# Side-chain changes in a minibinder against a SAM-dependent methyltransferase

The target is a SAM-dependent methyltransferase from Zetaproteobacteria.

Target sequence: MGIPVNEEGDAHQGMHATQRQQMIERHQDSLDYFGYAPQALYWGTHEEQLARFSMLAGIGVRNGDSLLDVGCGFGDLYRWLSSRDLAVDYTGLDISPEILAKGRELNPALGLVQGELFDFDWAPQSFDWVFLSGTLNWDVGEGSAYARRVIRRMFTLCRFGVAFNLLDIRTLDMAGIGEIVAYQPHKVLAFCESLSPGCSLYSDYIEDDFTIYIRREQP

Starting binder sequence: SLTLSELLKKLAKGGEEGSKEIAEEIKKQFKGNQLEEYIKEEVKLVEDLKSMNKEERKKKVDEFFEKIGGKPAFFMRAVFVLLEIEKML

The two are predicted to dock like this:
């Protein structure tokens, strides 16, 4: 009979309950202060938000594709895609119930669901694309381990690919700052390459940000 | 050691003498950090907020958020900590 040797024996993949509740409260406070604005979702400017959307869509989303938007906020990615004449089968996922309530107010027909990615037992390859923008930069007390679990789950759920962005530690030293985590792009890329050979890394579209594509290679 | 956010909260709660010491500790801890100038501005803001009423604080915090919007990670963290500080005051 072996002795349990690490925290991974707990089998919990999502955030600890305290971290989850704290994040919900942070998002509620921001929404209460800013209302419907990019700042409520911690975006610096509208142009930066659009630059991130453009980079995500660059992976190759097409009309009729299904898309899971992890950390969707108000669902602005859907509105932006629609403005580009991209009609997608959209599912938006966010942990913050009040953010989603505002999103539904703005677009009542939009498919928004509350929770984190690990709350759902969607089958593998249930979505053509799985996107994530701006939601893995909160320090949940696990360094990069939580982000790696999320990225792996997103890849499991995609038929064609995953696109996501992270803050770039090469240009942004977060030591001693708190709450926010930035990532080494090539370390994240190497992890993604362990999931699929079809990975790409992009930077320089805005300061301190990078985007990774993970494409599922066909048998 | 304490994070920037923890130090800023202590600064907000401290008396005049304690605040001066904490502000100097922040400046020393983050000297040479690529965010140093933004951190100095944030320290000044928190010091100023302590003598303002609620309406004045909201105006100053709004002005600060507009000023720093071009540095995403700093903005992201600043929103988090400054909204908490405003509730404390």
């Amino acid at each position: 009979m072996g002795i349990p040797v690490n925290e991974e024996g707990d089998a919990h993949q999502g955030m600890h309950a305290t971290q989850r509740q704290q994040m919900i409260e942070r998002h509620q406070d921001s929404l209460d202060y800013f209302g419907y604005a990019p700042q409520a979702l911690y975006w610096g400017t509208h142009e930066e938000q659009l630059a991130r959307f453009s980079m995500l869509a660059g992976i190759g989303v097409r009309n009729g594709d299904s898309l899971l938007d992890v950390g969707c906020g108000f669902g602005d990615l859907y509105r932006w895609l629609s403005s580009r004449d991209l009609a997608v089968d959209y599912t938006g996922l966010d942990i913050s119930p009040e953010i989603l309530a505002k999103g539904r107010e703005l677009n009542p027909a939009l498919g928004l669901v509350q929770g984190e990615l690990f709350d759902f037992d969607w089958a593998p390859q249930s979505f053509d694309w799985v996107f994530l923008s701006g939601t893995l930069n909160w320090d949940v007390g696990e360094g990069s381990a939580y982000a790696r679990r999320v990225i792996r789950r997103m890849f499991t759920l995609c038929r064609f690919g995953v696109a996501f962005n992270l803050l770039d530690i090469r240009t942004l030293d977060m030591a001693g700052i708190g709450e926010i985590v930035a990532y080494q792009p090539h370390k994240v890329l190497a992890f993604c390459e362990s999931l699929s050979p079809g990975c790409s890394l992009y930077s320089d579209y805005i300061e301190d940000d990078f985007t990774i594509y993970i494409r599922r290679e066909q048998p | 050691s304490l994070t920037l956010s923890e130090l800023l909260k202590k600064l907000a709660k401290g008396g005049e003498e304690g605040s001066k010491e904490i502000a100097e500790e922040i400046k020393k801890q983050f000297k040479g950090n690529q965010l140093e100038e933004y951190i100095k501005e944030e320290v000044k803001l928190v010091e100023d907020l302590k003598s303002m009423n609620k309406e004045e604080r909201k105006k100053k915090v709004d002005e600060f958020f507009e000023k720093i919007g071009g540095k995403p990670a700093f903005f992201m963290r600043a929103v988090f900590v400054l909204l908490e500080i405003e509730k404390m005051l």

Every structure and every statement about binding here comes from computed predictions, not from measurement.

## Helix 5 and its surroundings

Step 1 puts tyrosine in place of the binder's Pro72, and the predicted effect is strongly negative. The proline, at the start of helix 5, only grazes the target's Glu48, Arg52 and Glu207. Proline often suits the first turn of a helix, and a bulky ring may not fit here, but the variant cannot be placed reliably enough to tell.

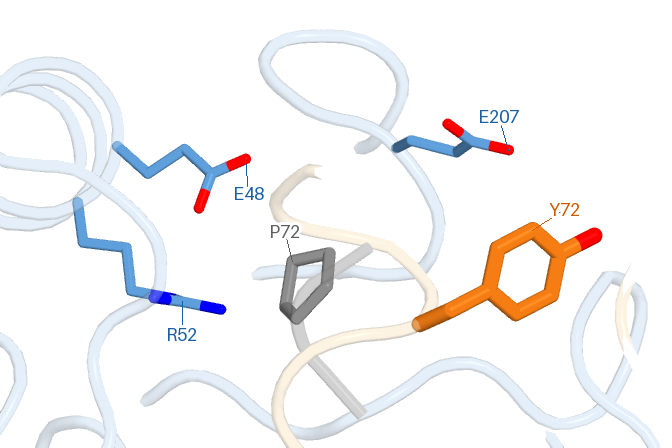
Tyrosine in place of Pro72, overlaid on the earlier pose near target Glu48, Arg52 and Glu207, with the old side chain gray, the new one orange and target residues blue. Dashes in these pictures mark polar contacts in a single prediction; the text counts only contacts that most of the models share.

Step 2 returns to the starting design with tryptophan in place of Phe30, glutamine in place of Ile39 and tyrosine in place of Phe75, for a large predicted loss. Phe75 rests against the target's Gln39, Trp43 and Gly44, whereas tyrosine lies against Gly44 and Thr45. Binder residue 30 moves from target Gly176 to Met174, and binder residue 39 makes no lasting contact in either form. The whole binder shifts, breaking the backbone hydrogen bond between its Leu4 and target Gly176. The added hydroxyl may be responsible, but it is not tested alone.

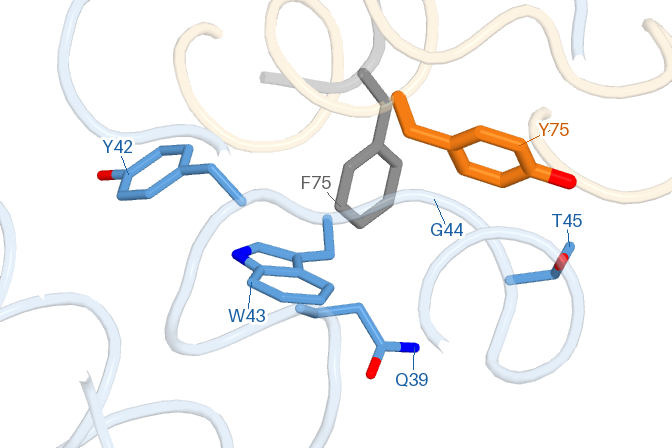
Tyrosine in place of Phe75, with target Gln39 and Tyr42 through Thr45.

Step 3 combines alanine in place of Lys71, tyrosine in place of Phe75 and valine in place of Met76, and is predicted to destabilize the complex severely. No dependable pose emerges. Alanine cannot form the lysine's salt bridges to target Glu207 and Asp208, and valine lacks methionine's reach toward target Trp138 and Ile180, so several causes are plausible.

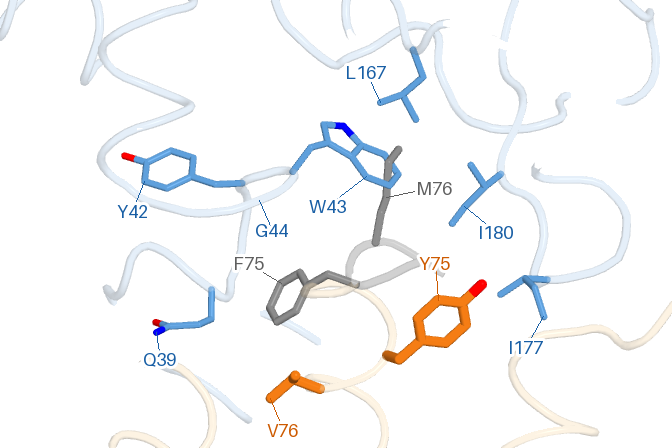
Tyrosine in place of Phe75 and valine in place of Met76, among target residues including Tyr42, Trp43 and Ile180.

Step 4 tries leucine in place of Thr3, valine in place of Phe30 and leucine in place of Gly69. The predicted effect is neutral, and the starting design stands. Leu69 settles against target Gly44, while binder residues 3 and 30 leave target Gly176. The Leu4 backbone bond and the salt bridge to target Asp208 also disappear, so neither seems indispensable.

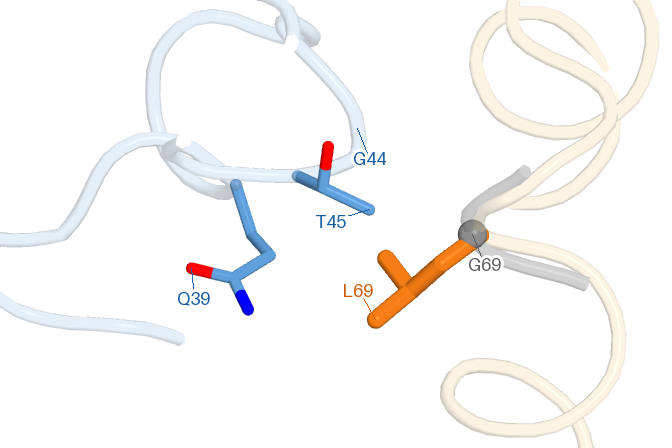
Leucine in place of Gly69, beside target Gln39, Gly44 and Thr45.

## The faces of helices 4 and 5

Step 5 puts methionine in place of Val61 and yields a large predicted gain. From helix 4, the short valine only brushes target Tyr33, while methionine packs against it. A longer, flexible side chain probably closes a gap, and sulfur interacts well with aromatic rings. This variant becomes the best design so far, and Met61 is carried forward.

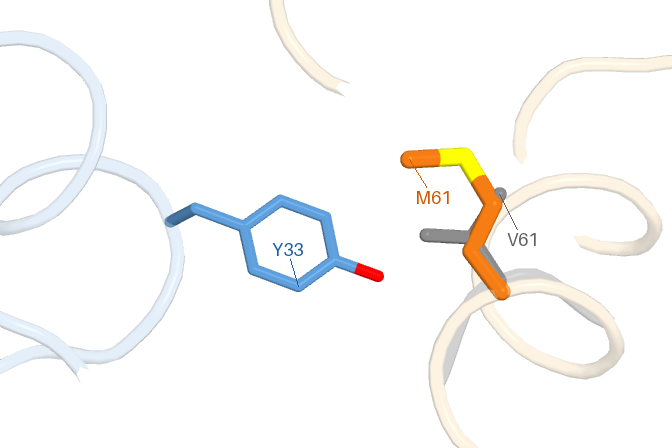
Methionine in place of Val61, beside target Tyr33.

In step 6, arginine in place of Pro72 brings a large predicted loss. Although target Glu48, Glu207 and Asp208 lie near the proline, arginine finds no lasting partner. The binder shifts, and its Thr3 and Leu4 lose their hold on the target loop from Gly176 to Gly178. Together with step 1, this suggests that proline's compact shape matters more than complementary charge.

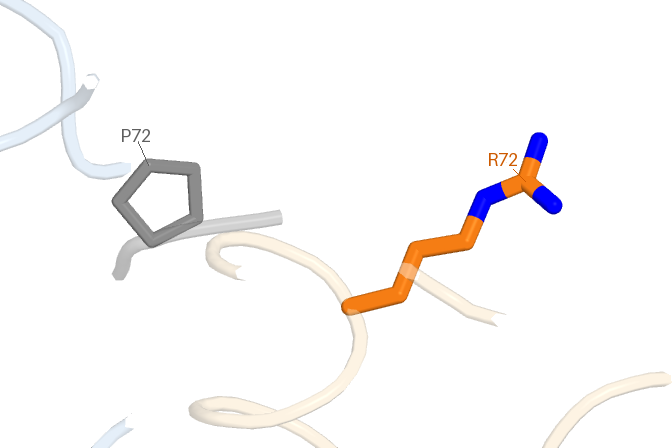
Arginine in place of Pro72, with the old binder overlaid on the new pose and no target residue near enough to draw.

Step 7, valine in place of Met76, is predicted to destabilize the complex greatly. Methionine extends from helix 5 to the target's Tyr42, Asn137, Trp138 and Ile180. Valine meets only target Trp43, and in the altered pose helix 4 loses contacts with target Tyr33. This largely hydrophobic pocket appears to need a side chain long enough to fill it.

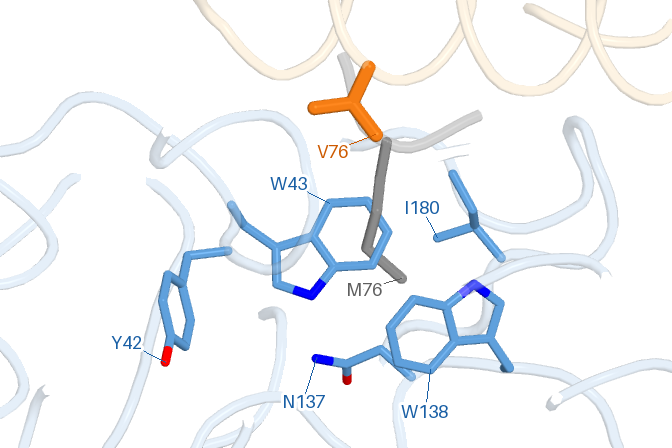
Valine in place of Met76, with target Tyr42, Trp43, Asn137, Trp138 and Ile180.

Step 8 introduces alanine in place of Met61, arginine in place of Phe65 and tryptophan in place of Phe75, with a strongly negative predicted effect. Alanine no longer reaches target Tyr33, and arginine leaves target Tyr33 and Phe34 for Gln39. Tryptophan moves from the patch around target Trp43 to Phe34. Step 5 makes the shortening of residue 61 a likely contributor, though any of these changes could hurt.

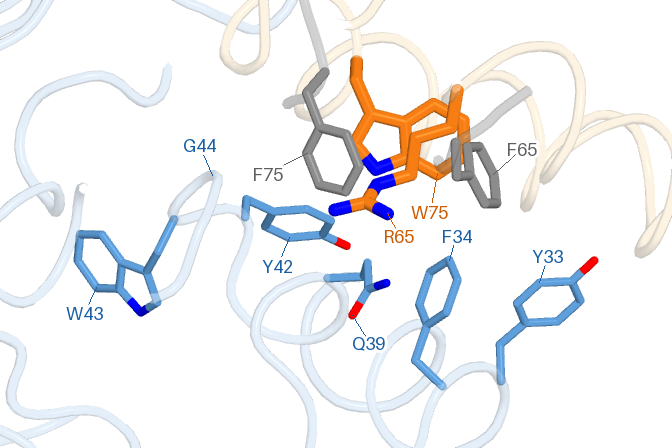
Tryptophan in place of Phe75 and arginine in place of Phe65, with target residues including Tyr33, Phe34, Gln39 and Trp43.

With leucine in place of Asn33, threonine in place of Gly69 and threonine in place of Phe75, step 9 gives a large predicted loss. The variant has no trustworthy placement. Leucine cannot reproduce the asparagine's side-chain hydrogen bond to target Asp173, and threonine is probably too small to cover the surface under Phe75, but their shares cannot be separated.

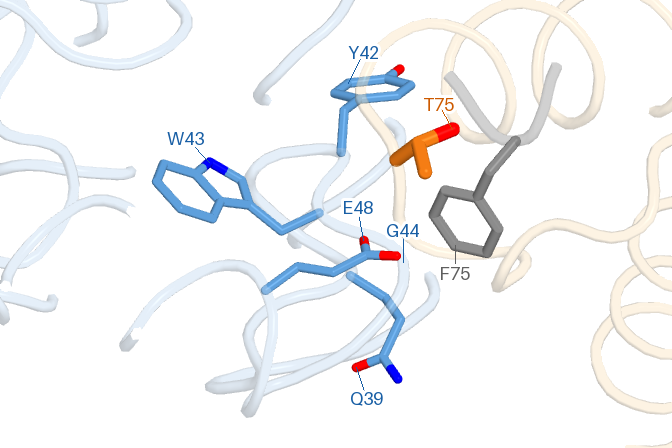
Threonine in place of Phe75, overlaid on the earlier pose near target Gln39, Tyr42, Trp43, Gly44 and Glu48.

Step 10 tests tyrosine in place of Lys71, phenylalanine in place of Ala73 and arginine in place of Val81. The predicted effect is strongly negative. The salt bridge to target Glu207 vanishes, and Arg81, like the valine, only skims target Glu179. Ala73 nestles against target Leu167 and Leu172, whereas phenylalanine lies against Met174, perhaps because the original space is too tight for a ring.

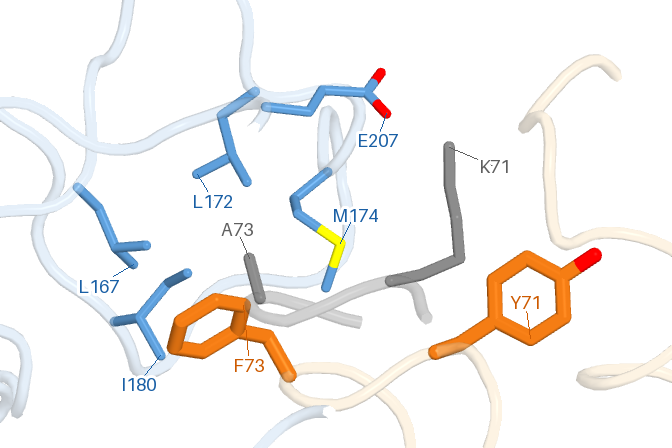
Phenylalanine in place of Ala73 and tyrosine in place of Lys71, with target Leu167, Leu172, Met174, Ile180 and Glu207.

Step 11 sets phenylalanine in place of Asp62 and is predicted to destabilize the complex. Both residues pack against target Tyr33 from helix 4, but only aspartate hydrogen-bonds to it. Extra hydrophobic surface apparently does not repay the loss of that bond.

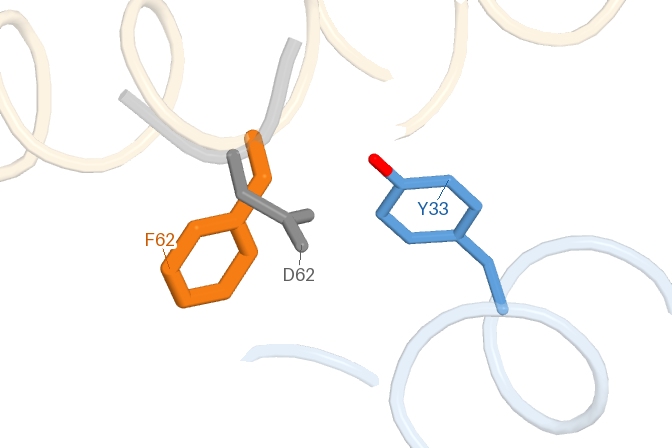
Phenylalanine in place of Asp62, beside target Tyr33.

## The target's loops and the rim of the interface

Step 12 brings tryptophan in place of Phe30, tyrosine in place of Leu35 and alanine in place of Phe80, and the predicted effect is positive. Trp30, on helix 2, keeps the contacts with target Gly176 and Ile177, while Tyr35 lightly touches target Leu172 and Asp208. The binder's Gln34 gains a hydrogen bond to the backbone of target Asp173. On helix 5, Ala80 retains target Trp138 but gives up Arg26 and Glu179. Removing a ring from between charged residues may help, as may the new bond, but neither is isolated. All three changes join Met61 in the best design so far.

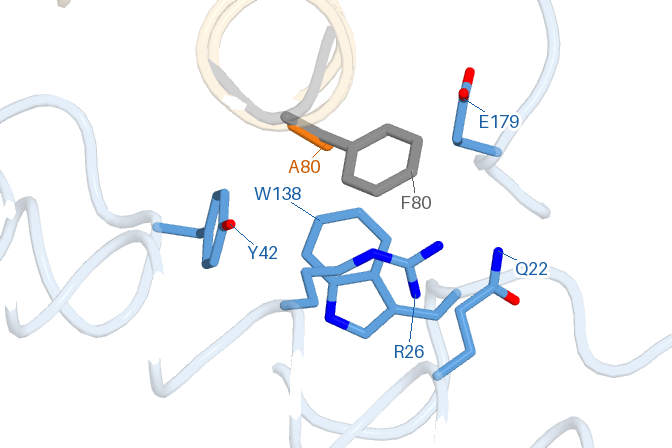
Alanine in place of Phe80, with target Gln22, Arg26, Tyr42, Trp138 and Glu179.

In step 13, lysine in place of Gly69 leaves predicted binding about the same and is not kept. At the end of helix 4, lysine lies along target Gly44 and Thr45 without forming a salt bridge to nearby Glu48. As in step 4, added contact here seems to be worth little.

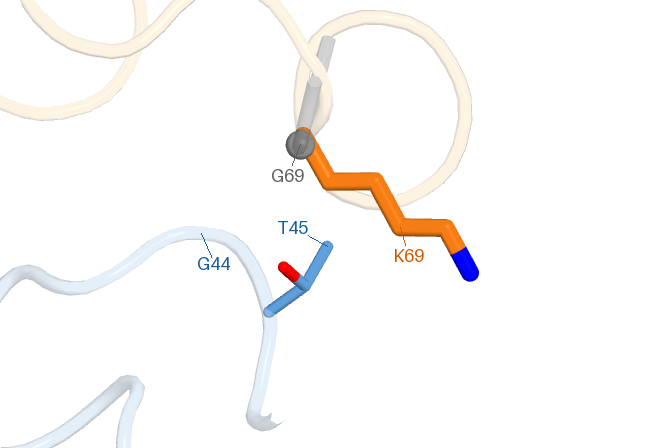
Lysine in place of Gly69, beside target Gly44 and Thr45.

Step 14 uses lysine in place of Ser5, isoleucine in place of Asn33 and glutamine in place of Asp62, and the result is a predicted loss. On helix 1, Lys5 exchanges a hydrogen bond to target Glu179 for a salt bridge, while its neighbors Thr3 and Leu4 lose packing. Ile33 touches target Asp173 without hydrogen-bonding, and Gln62 bonds to target Tyr33 only through its own backbone. The salt bridge apparently cannot offset what is given up.

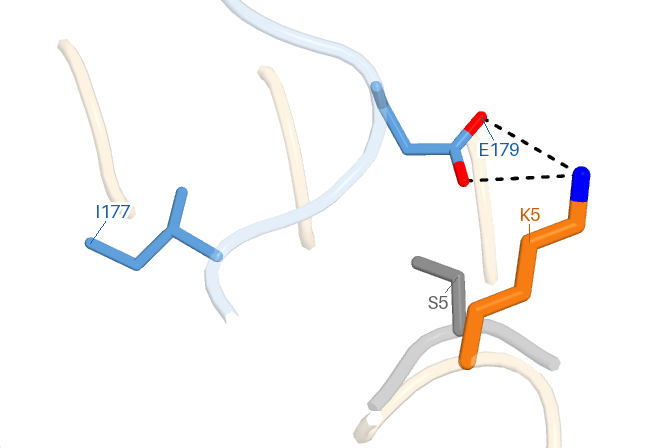
Lysine in place of Ser5, with target Ile177 and Glu179.

Step 15 has phenylalanine in place of Trp30, leucine in place of Glu47 and arginine in place of Lys58. The predicted effect is neutral, so none is retained. Arg58, on helix 4, adds hydrogen bonds to target Tyr33, Phe30 loses touch with target Ile177, and residue 47 on helix 3 stays out of the interface. More hydrogen bonds need not mean stronger predicted binding.

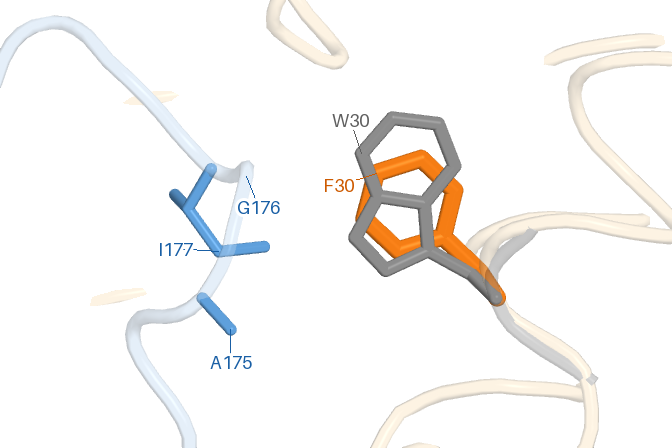
Phenylalanine in place of Trp30, with target Ala175, Gly176 and Ile177.

Step 16, tyrosine in place of Asn33, produces neither a predicted gain nor a loss and is set aside. In this binder loop, tyrosine keeps the hydrogen bond to the backbone of target Asp173 and trades the side-chain bond for packing. The binder's Tyr35 also gains hydrogen bonds to target Glu207 and Asp208, which may compensate.

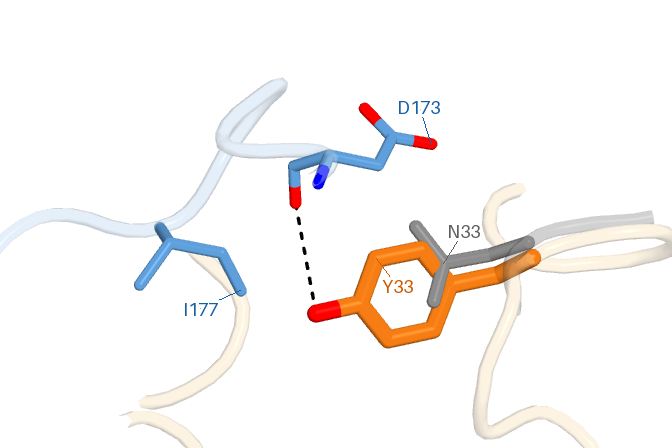
Tyrosine in place of Asn33, near target Asp173 and Ile177.

Step 17 examines phenylalanine in place of Trp30 on its own, and predicted binding is essentially unchanged. The smaller ring holds target Gly176 but not Ile177. Trp30 stays, although this result suggests that the gain in step 12 owes more to Tyr35, Ala80 or both.

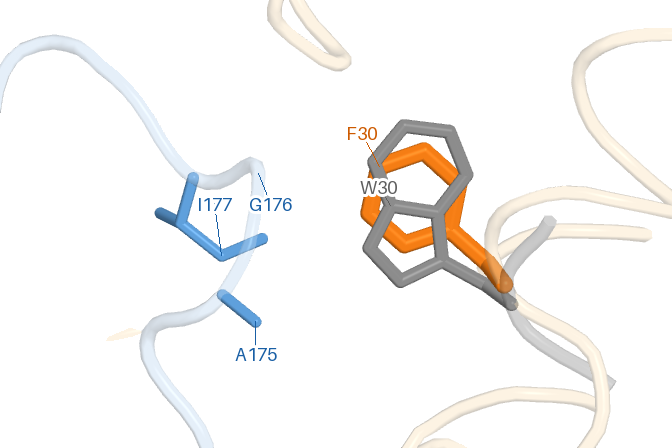
Phenylalanine in place of Trp30, beside target Ala175 through Ile177.

Step 18 puts isoleucine in place of Arg77, with a neutral predicted effect. From helix 5, arginine contacts target Ile177 and Ile180, and isoleucine adds Gly178 and Glu179. The binder's Thr3 and Ser5 lose their contacts with those same added residues, so the exchange may simply balance out. Arg77 remains.

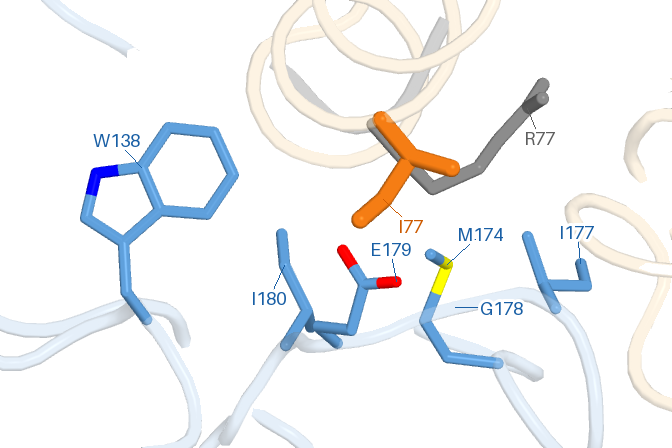
Isoleucine in place of Arg77, with target Trp138, Met174 and Ile177 through Ile180.

## The interface as a whole

The best design overall comes from step 12. It carries Trp30, Tyr35, Met61 and Ala80, and shows a large predicted gain over the start, with a confidently modelled interface.

Final binder sequence: SLTLSELLKKLAKGGEEGSKEIAEEIKKQWKGNQYEEYIKEEVKLVEDLKSMNKEERKKKMDEFFEKIGGKPAFFMRAVAVLLEIEKML

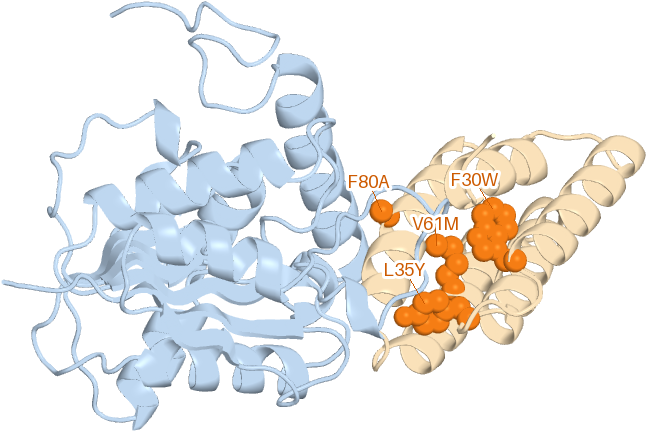
The final complex, with the target pale blue, the binder pale orange and side chains that differ from the start as orange spheres.

The predictions favor a binder anchored by helices 4 and 5. On helix 4, they favor a long hydrophobic side chain at 61 and a hydrogen-bonding aspartate at 62, both against target Tyr33. On helix 5, they favor proline at 72 and a long, flexible methionine at 76, reaching toward target Tyr42 and Trp138.

Evidence from combined changes is less direct. It supports keeping phenylalanine at binder positions 65 and 75, a small residue at 73, lysine at 71 opposite target Glu207, and a residue at 33 that hydrogen-bonds to target Asp173. It also supports pairing Tyr35 with Ala80. Binder positions 30, 69 and 77 tolerate some variation without predicted benefit.

The predictions disfavor bulky replacements for Pro72, short side chains at 61 or 76, and trading the hydrogen bond of Asp62 for hydrophobic bulk. Every combination that replaces Phe75 also brings a large predicted loss.